A proline sits in a loop of PurS, a subunit of phosphoribosylformylglycinamidine synthase from Synechococcus sp. TMED19, where its ring and the valine beside it form a small hydrophobic knob. Nearby lie a second loop and a helix rich in alanine. Together they make up most of the site covered by a 64-residue minibinder.

The target sequence is: MARFHARVQVQLRPSVLDPAGEATRAAAAGLGVEGLQTLRIGKAVELSLDADSEDLAREQVQLLCARLLANPVTENWTMSLEEQKA

The starting binder is: SALRRTFERILERYIAQTSRLIEEYREENGLEDDDEEYIIILANFRNQIETFLGYANFFLAIFQ

Here is the predicted structure of the unmutated complex.
Amino acid sequence: MARFHARVQVQLRPSVLDPAGEATRAAAAGLGVEGLQTLRIGKAVELSLDADSEDLAREQVQLLCARLLANPVTENWTMSLEEQKA
Amino acid sequence: SALRRTFERILERYIAQTSRLIEEYREENGLEDDDEEYIIILANFRNQIETFLGYANFFLAIFQ
């Protein structure tokens, strides 16, 4: 049993409208920032878990990403995994 | 206000696009209304709307 740390980035696919990003772009004009061509907001997820192996830890984090953390219709995700020392 | 109408238009476009993508995904994968995967997809769709509303309400409080 070892402890692992994972970093996950989730973002909307480029072809999918990001309503929070567009709202932020529209609001930025109120601060005088008028040249924003794009603005996209994603999720950064950090977690730790105990698992018997790195392969098992990766499989479990991938399951979380594919089934819970990201919408498979609209989002892409990437992850990294490293073992933690006490 | 102009900002509020802008946010309403953004939401309408998001709902229209994403509803089409979700229906296409459901058909391609043979998902029924009670499939866990489909329920989670719909829940994530609703969560994105709630997240947007949080941003929109915050910005309206700042700039009105």
């Amino acid at each position: 049993m070892a402890r692992f740390h994972a970093r996950v980035q989730v973002q909307l696919r480029p072809s999918v409208l990001d309503p929070a990003g567009e709202a932020t772009r529209a609001a930025a004009a109120g601060l005088g920032v008028e040249g924003l061509q794009t603005l996209r907001i994603g999720k950064a997820v950090e977690l730790s878990l105990d698992a018997d192996s790195e392969d098992l830890a990766r499989e479990q984090v991938q399951l979380l990403c594919a089934r819970l953390l990201a919408n498979p219709v609209t989002e892409n995700w990437t992850m990294s995994l490293e073992e933690q020392k006490a | 206000s102009a900002l509020r109408r802008t946010f309403e238009r953004i939401l309408e476009r998001y709902i229209a696009q994403t509803s089409r993508l979700i229906e296409e995904y459901r058909e391609e994968n043979g998902l029924e209304d009670d499939d866990e995967e489909y329920i989670i997809i719909l829940a994530n769709f609703r969560n994105q709307i709630e997240t947007f509303l949080g941003y929109a309400n915050f910005f309206l409080a700042i700039f009105q």

The binder's first helix meets the target from Ala26 back to the loop at Ser15 and Leu17, and reaches the knob of Pro72 and Val73. Its second helix runs from that knob along the target helix as far as Leu31. All structures and binding effects here are model predictions, and experiments might show something different. Each mutant is compared with the parent, meaning the best design so far, and a change is kept only if it improves on that parent.

The first mutant carries Tyr25Glu, in the first helix, where the tyrosine rests against the target's Pro72 and Val73. It is predicted to bind more weakly. No reliable pose emerges for this mutant, so its contacts are unknown, but a charged carboxylate is probably a poor substitute for an aromatic ring beside a nonpolar knob.

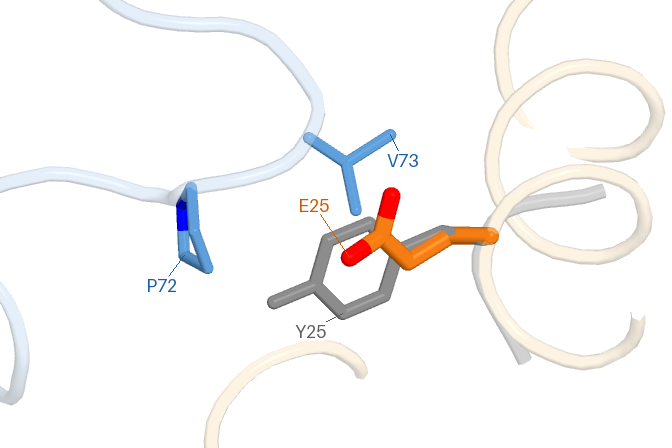
Tyr25Glu is shown near target Pro72 and Val73, with the old side chain in gray, the new one in orange and target residues in blue. Each close-up shows one of several predicted models, with close polar atoms joined by dashes; the text goes by what most predictions agree on, which may be fewer bonds.

Phe59Tyr adds a hydroxyl to a ring in the second helix that lies over the target's Ala23, Thr24 and Ala27. This mutant outperforms the parent in silico. The tyrosine keeps those contacts and forms a hydrogen bond to Thr24, so the gain plausibly comes from satisfying a polar group on a largely nonpolar surface. Tyr59 is carried forward.

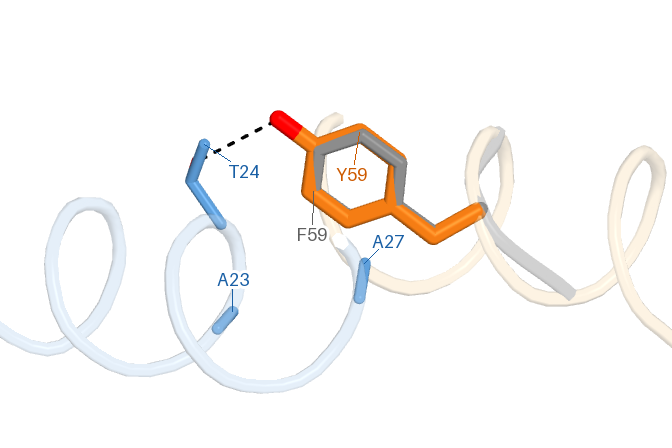
Phe59Tyr is shown with target Ala23, Thr24 and Ala27.

Tyr25Arg puts a long, positively charged side chain in place of the ring that covers target Pro72 and Val73. Predicted binding is weaker. The arginine still touches Val73 and donates a hydrogen bond to the backbone of Pro72, but this apparently does not repay the lost contact between rings. Neither charge tried here matches tyrosine.

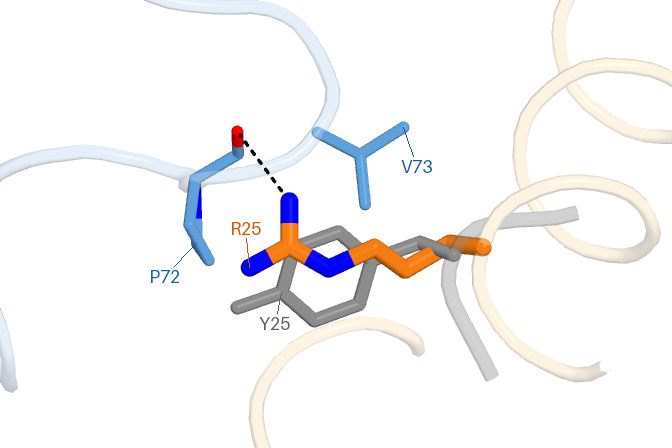
Tyr25Arg appears beside target Pro72 and Val73.

The binder's Ile41 meets the same Pro72 and Val73 from the second helix, and Ile41Ser makes it small and polar. The mutant underperforms by a wide margin in silico. The backbone of Ser41 and the binder's Asn44 form hydrogen bonds to target Asn71, but position 41 no longer covers the knob, and the binder's Tyr25 loses Pro72. Nonpolar packing seems to be worth more here than the added polar bonds.

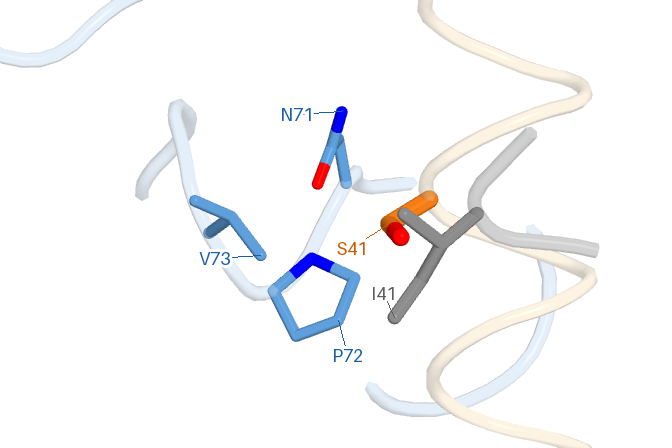
Ile41Ser is shown with target Asn71, Pro72 and Val73.

Tyr14Glu replaces a ring in the first helix that contacts the target's Leu17 and Pro19. The result is weaker predicted binding. Glutamate retains Pro19 but loses Leu17, and probably offers too little hydrophobic surface to these nonpolar neighbors while bringing a charge close to them.

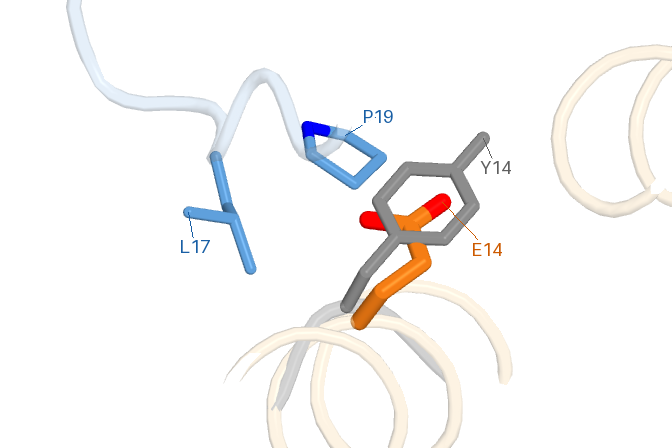
Tyr14Glu appears with target Leu17 and Pro19.

Asn47Ala shortens a residue of the second helix that has no lasting contact with the target. Predicted binding is essentially unchanged. Alanine makes no lasting contact either, and its greater tendency to form helices brings no evident benefit, so the parent keeps Asn47.

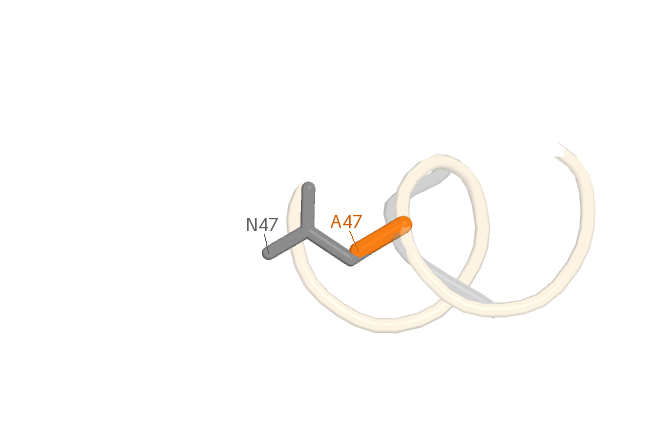
Asn47Ala is shown with no target residue close enough to be drawn.

Glu37Gln removes the charge from a side chain in the second helix that only grazes target Arg67 and Pro72. Mutant and parent perform about equally in silico. Glutamine is just as peripheral, which suggests that any attraction between Glu37 and the target arginine contributes little.

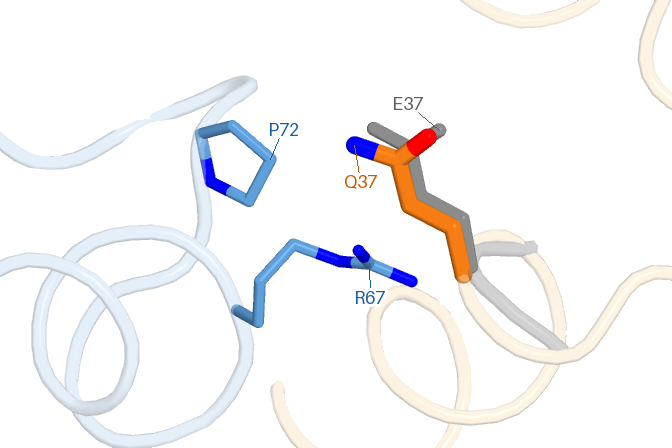
Glu37Gln is shown near target Arg67 and Pro72.

Tyr55Trp enlarges an aromatic residue of the second helix that lies against Ala20 and Ile41 of the target. This mutant is predicted to bind much more weakly. Tryptophan touches the same residues, so the contacts do not explain the loss. The bulkier indole may fit poorly, or the tyrosine hydroxyl may matter.

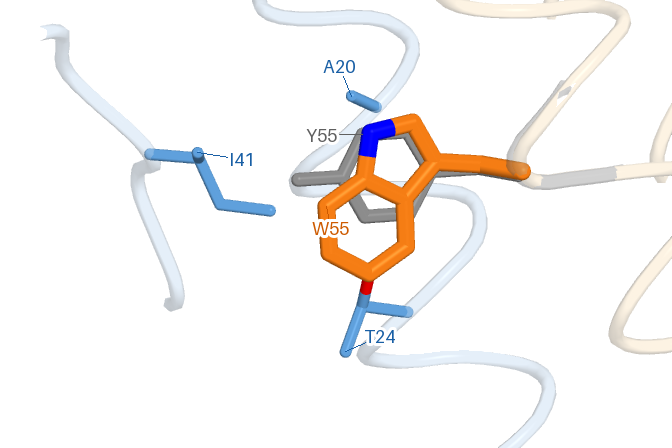
Tyr55Trp appears with target Ala20, Thr24 and Ile41.

Tyr59Thr keeps a hydroxyl but removes the ring that spans target Ala23, Thr24 and Ala27 and positions the hydrogen bond to Thr24. In silico, the mutant underperforms badly. Threonine reaches only Ala27. Contacts appear elsewhere, including binder Phe7 with target Ala26 and binder Ile40 with target Leu68, but they do not compensate. The side chain is probably too short to fill the space above the target's alanines.

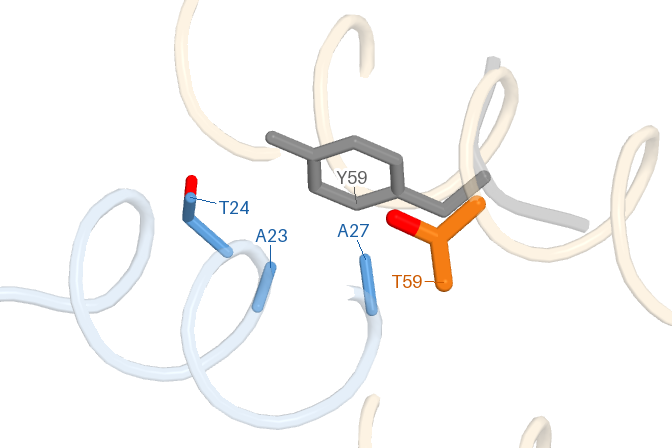
Tyr59Thr is shown with target Ala23, Thr24 and Ala27.

In the first helix, Arg13Val exchanges a long, charged residue that leans on target Leu17 for a short, branched one. The change is about neutral for predicted binding. Valine also touches Leu17, so a little hydrocarbon may be all that this contact needs. The parent retains Arg13.

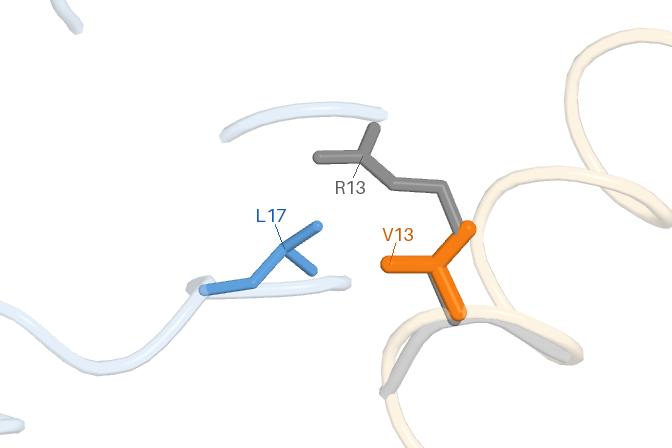
Arg13Val appears beside target Leu17.

Ile41Asn places an amide of similar size where the binder's isoleucine meets target Pro72 and Val73. Binding is predicted to be far weaker. Asparagine holds only Val73, and the binder's Ile22 loses its own contact with that valine, although its Gln17 gains target Val16. As with serine, the likely fault is a polar group facing a hydrophobic knob.

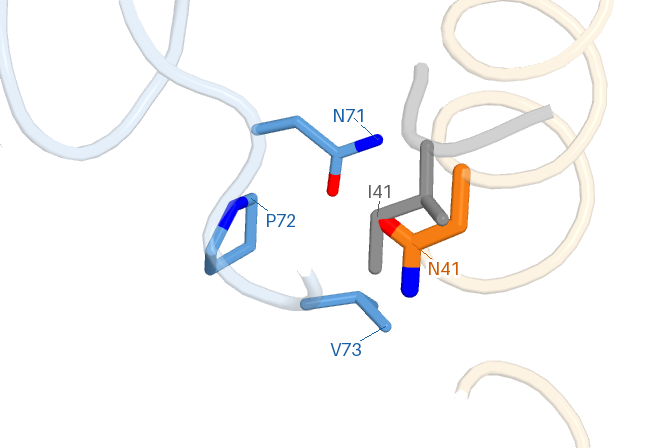
Ile41Asn is shown with target Asn71, Pro72 and Val73.

Phe45Leu trims a residue of the second helix that just brushes target Asn71. The mutant performs much like the parent in silico and is not kept. Leucine remains at the margin. Binder Gln17 gains contact with target Val16, and the backbone of binder Ile41 bonds to Asn71, but these adjustments seem to count for little.

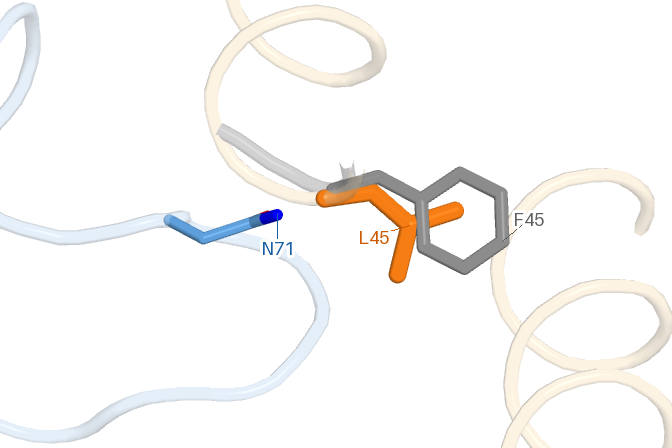
Phe45Leu is shown near target Asn71.

Gln17Trp alters a residue of the first helix that forms hydrogen bonds to the target backbone at Ser15 and Leu17. The mutant is predicted to bind more weakly. Tryptophan finds no stable contact, and the binder's Tyr14 loses Leu17 as well. A glutamine amide can both donate and accept hydrogen bonds, which probably suits this stretch of backbone in a way that an indole cannot.

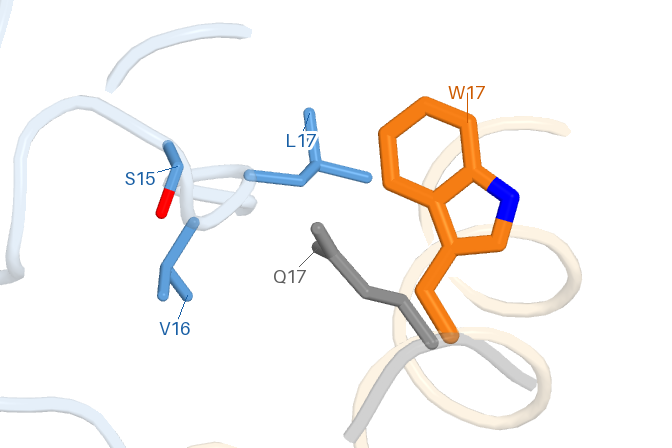
Gln17Trp appears with target Ser15, Val16 and Leu17.

Tyr59Leu substitutes an aliphatic side chain for the tyrosine that covers target Ala23, Thr24 and Ala27 and bonds to Thr24. This mutant is predicted to bind more tightly, and it becomes the parent. Leucine sits against Ala23 and Ala27, while the binder's Tyr55 takes over the hydrogen bond to Thr24 and gives up target Ile41. Binder Ile10 gains target Ala23 and binder Phe52 gains target Ala20, although binder Tyr14 loses Leu17. Leucine may be large enough to cover the alanines yet compact enough to let its neighbors settle against the target helix.

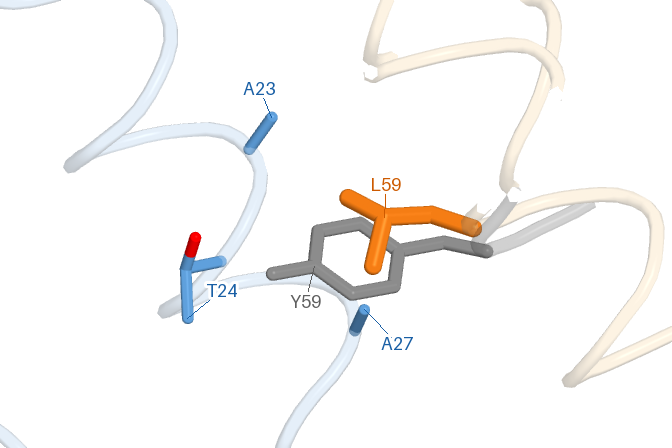
Tyr59Leu is shown with target Ala23, Thr24 and Ala27.

Gln17Arg offers a guanidinium group in place of the amide bonded to the backbone of target Ser15 and Leu17. It underperforms the parent in silico. Arginine loses those bonds and only skims Leu17. Taken with the tryptophan result, this suggests that the loop needs the particular reach and geometry of glutamine.

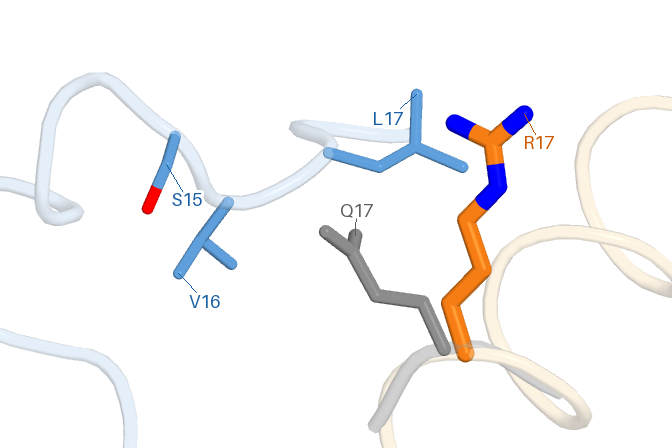
Gln17Arg appears with target Ser15, Val16 and Leu17.

Ile41Leu moves the branch point of the binder side chain that lies against target Pro72 and Val73. Predicted binding stays about the same, and isoleucine is retained. Leucine preserves these contacts, though binder Ile22 loses Val73. Compared with serine and asparagine, it implies that hydrophobic bulk matters more here than exact shape.

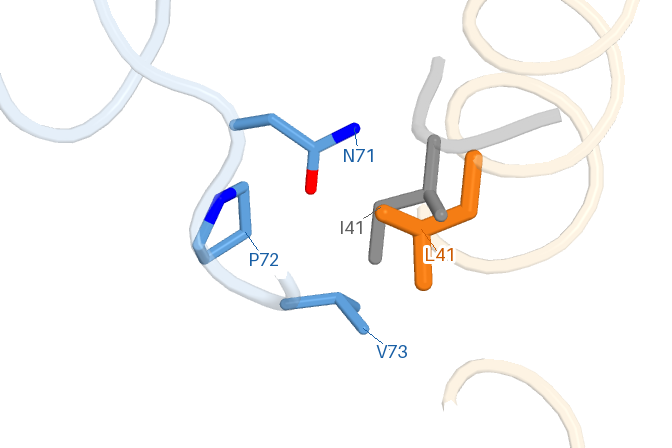
Ile41Leu is shown with target Asn71, Pro72 and Val73.

Leu59Ala cuts the side chain covering target Ala23 and Ala27 back to a methyl group. Much weaker binding is predicted. Alanine scarcely reaches Ala27, and the binder's Leu3, Ile10 and Tyr55 lose their respective links to target Ala26, Ala23 and Thr24. Some earlier contacts return, such as binder Tyr14 with target Leu17, without making up the difference. Like threonine, alanine probably leaves this part of the interface underfilled.

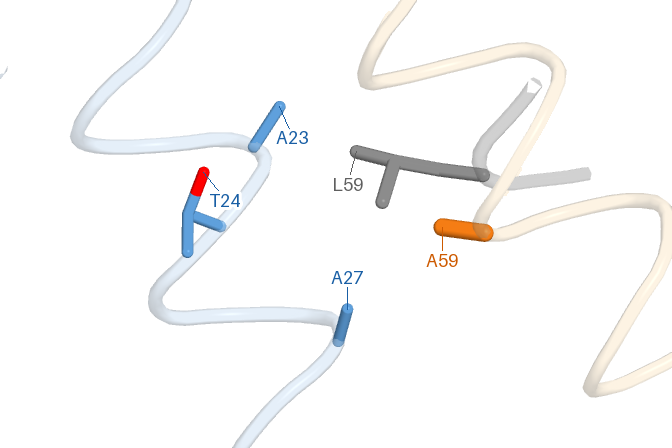
Leu59Ala appears with target Ala23, Thr24 and Ala27.

Asn44His introduces an imidazole into the second helix, where asparagine touches target Asn71 and forms a hydrogen bond to it. The mutant greatly outperforms the parent in silico, and the change is kept. Histidine bonds to the target backbone at Arg67 and Ala70 while resting against Leu68 and Asn71. Around it, binder Glu36 forms a salt bridge with Arg67 and binder Gln48 bonds to Asn71; farther away, binder Gln17 gains target Val16. The ring probably helps by pairing a flat packing surface with nitrogens that can engage the backbone where a target helix ends.

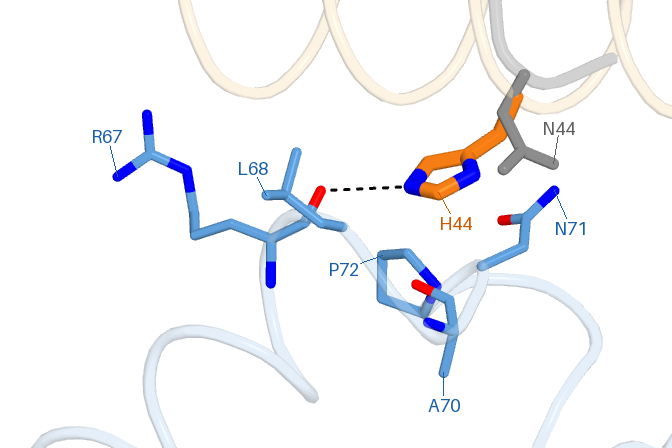
Asn44His is shown with target Arg67, Leu68, Ala70, Asn71 and Pro72.

This mutant is the best design overall. It differs from the start by Asn44His and Phe59Leu, the latter reached by way of tyrosine, and it is predicted to bind far more tightly, with a confidently modelled interface.

Its sequence is: SALRRTFERILERYIAQTSRLIEEYREENGLEDDDEEYIIILAHFRNQIETFLGYANFLLAIFQ

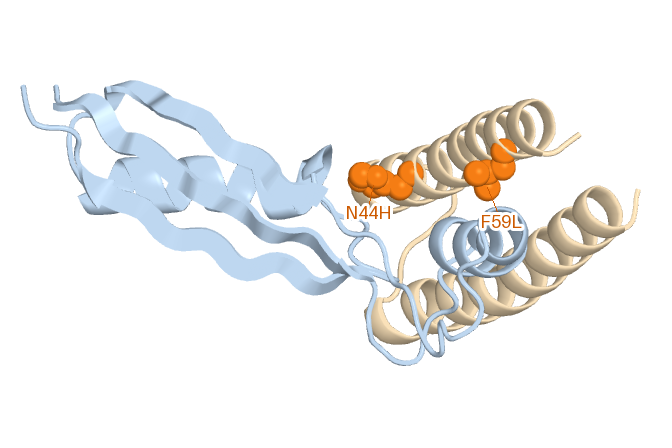
The whole final complex is shown with the target in pale blue, the binder in pale orange and the changed side chains, His44 and Leu59, as orange spheres.

Against this target, the predictions favor a binder that covers the nonpolar patches with side chains of the proper size. The knob of target Pro72 and Val73 calls for isoleucine or leucine at binder position 41 and tyrosine at 25. Target Ala23 and Ala27 are best served by leucine at binder position 59, with tyrosine at 55 to meet target Ala20 and Thr24, while tyrosine at binder position 14 suits target Leu17 and Pro19. The favored polar anchors engage the target backbone: binder Gln17 at Ser15 and Leu17, and binder His44 at Arg67 and Ala70.

The changes to avoid, by the same predictions, are polar residues at binder position 41, small ones at 59 and tryptophan at 55, all of which carry large penalties. Charged residues at 25, glutamate at 14 and larger replacements for Gln17 are also disfavored. Binder positions 13, 37, 45 and 47 each tolerate the one substitution tried, with no clear predicted gain.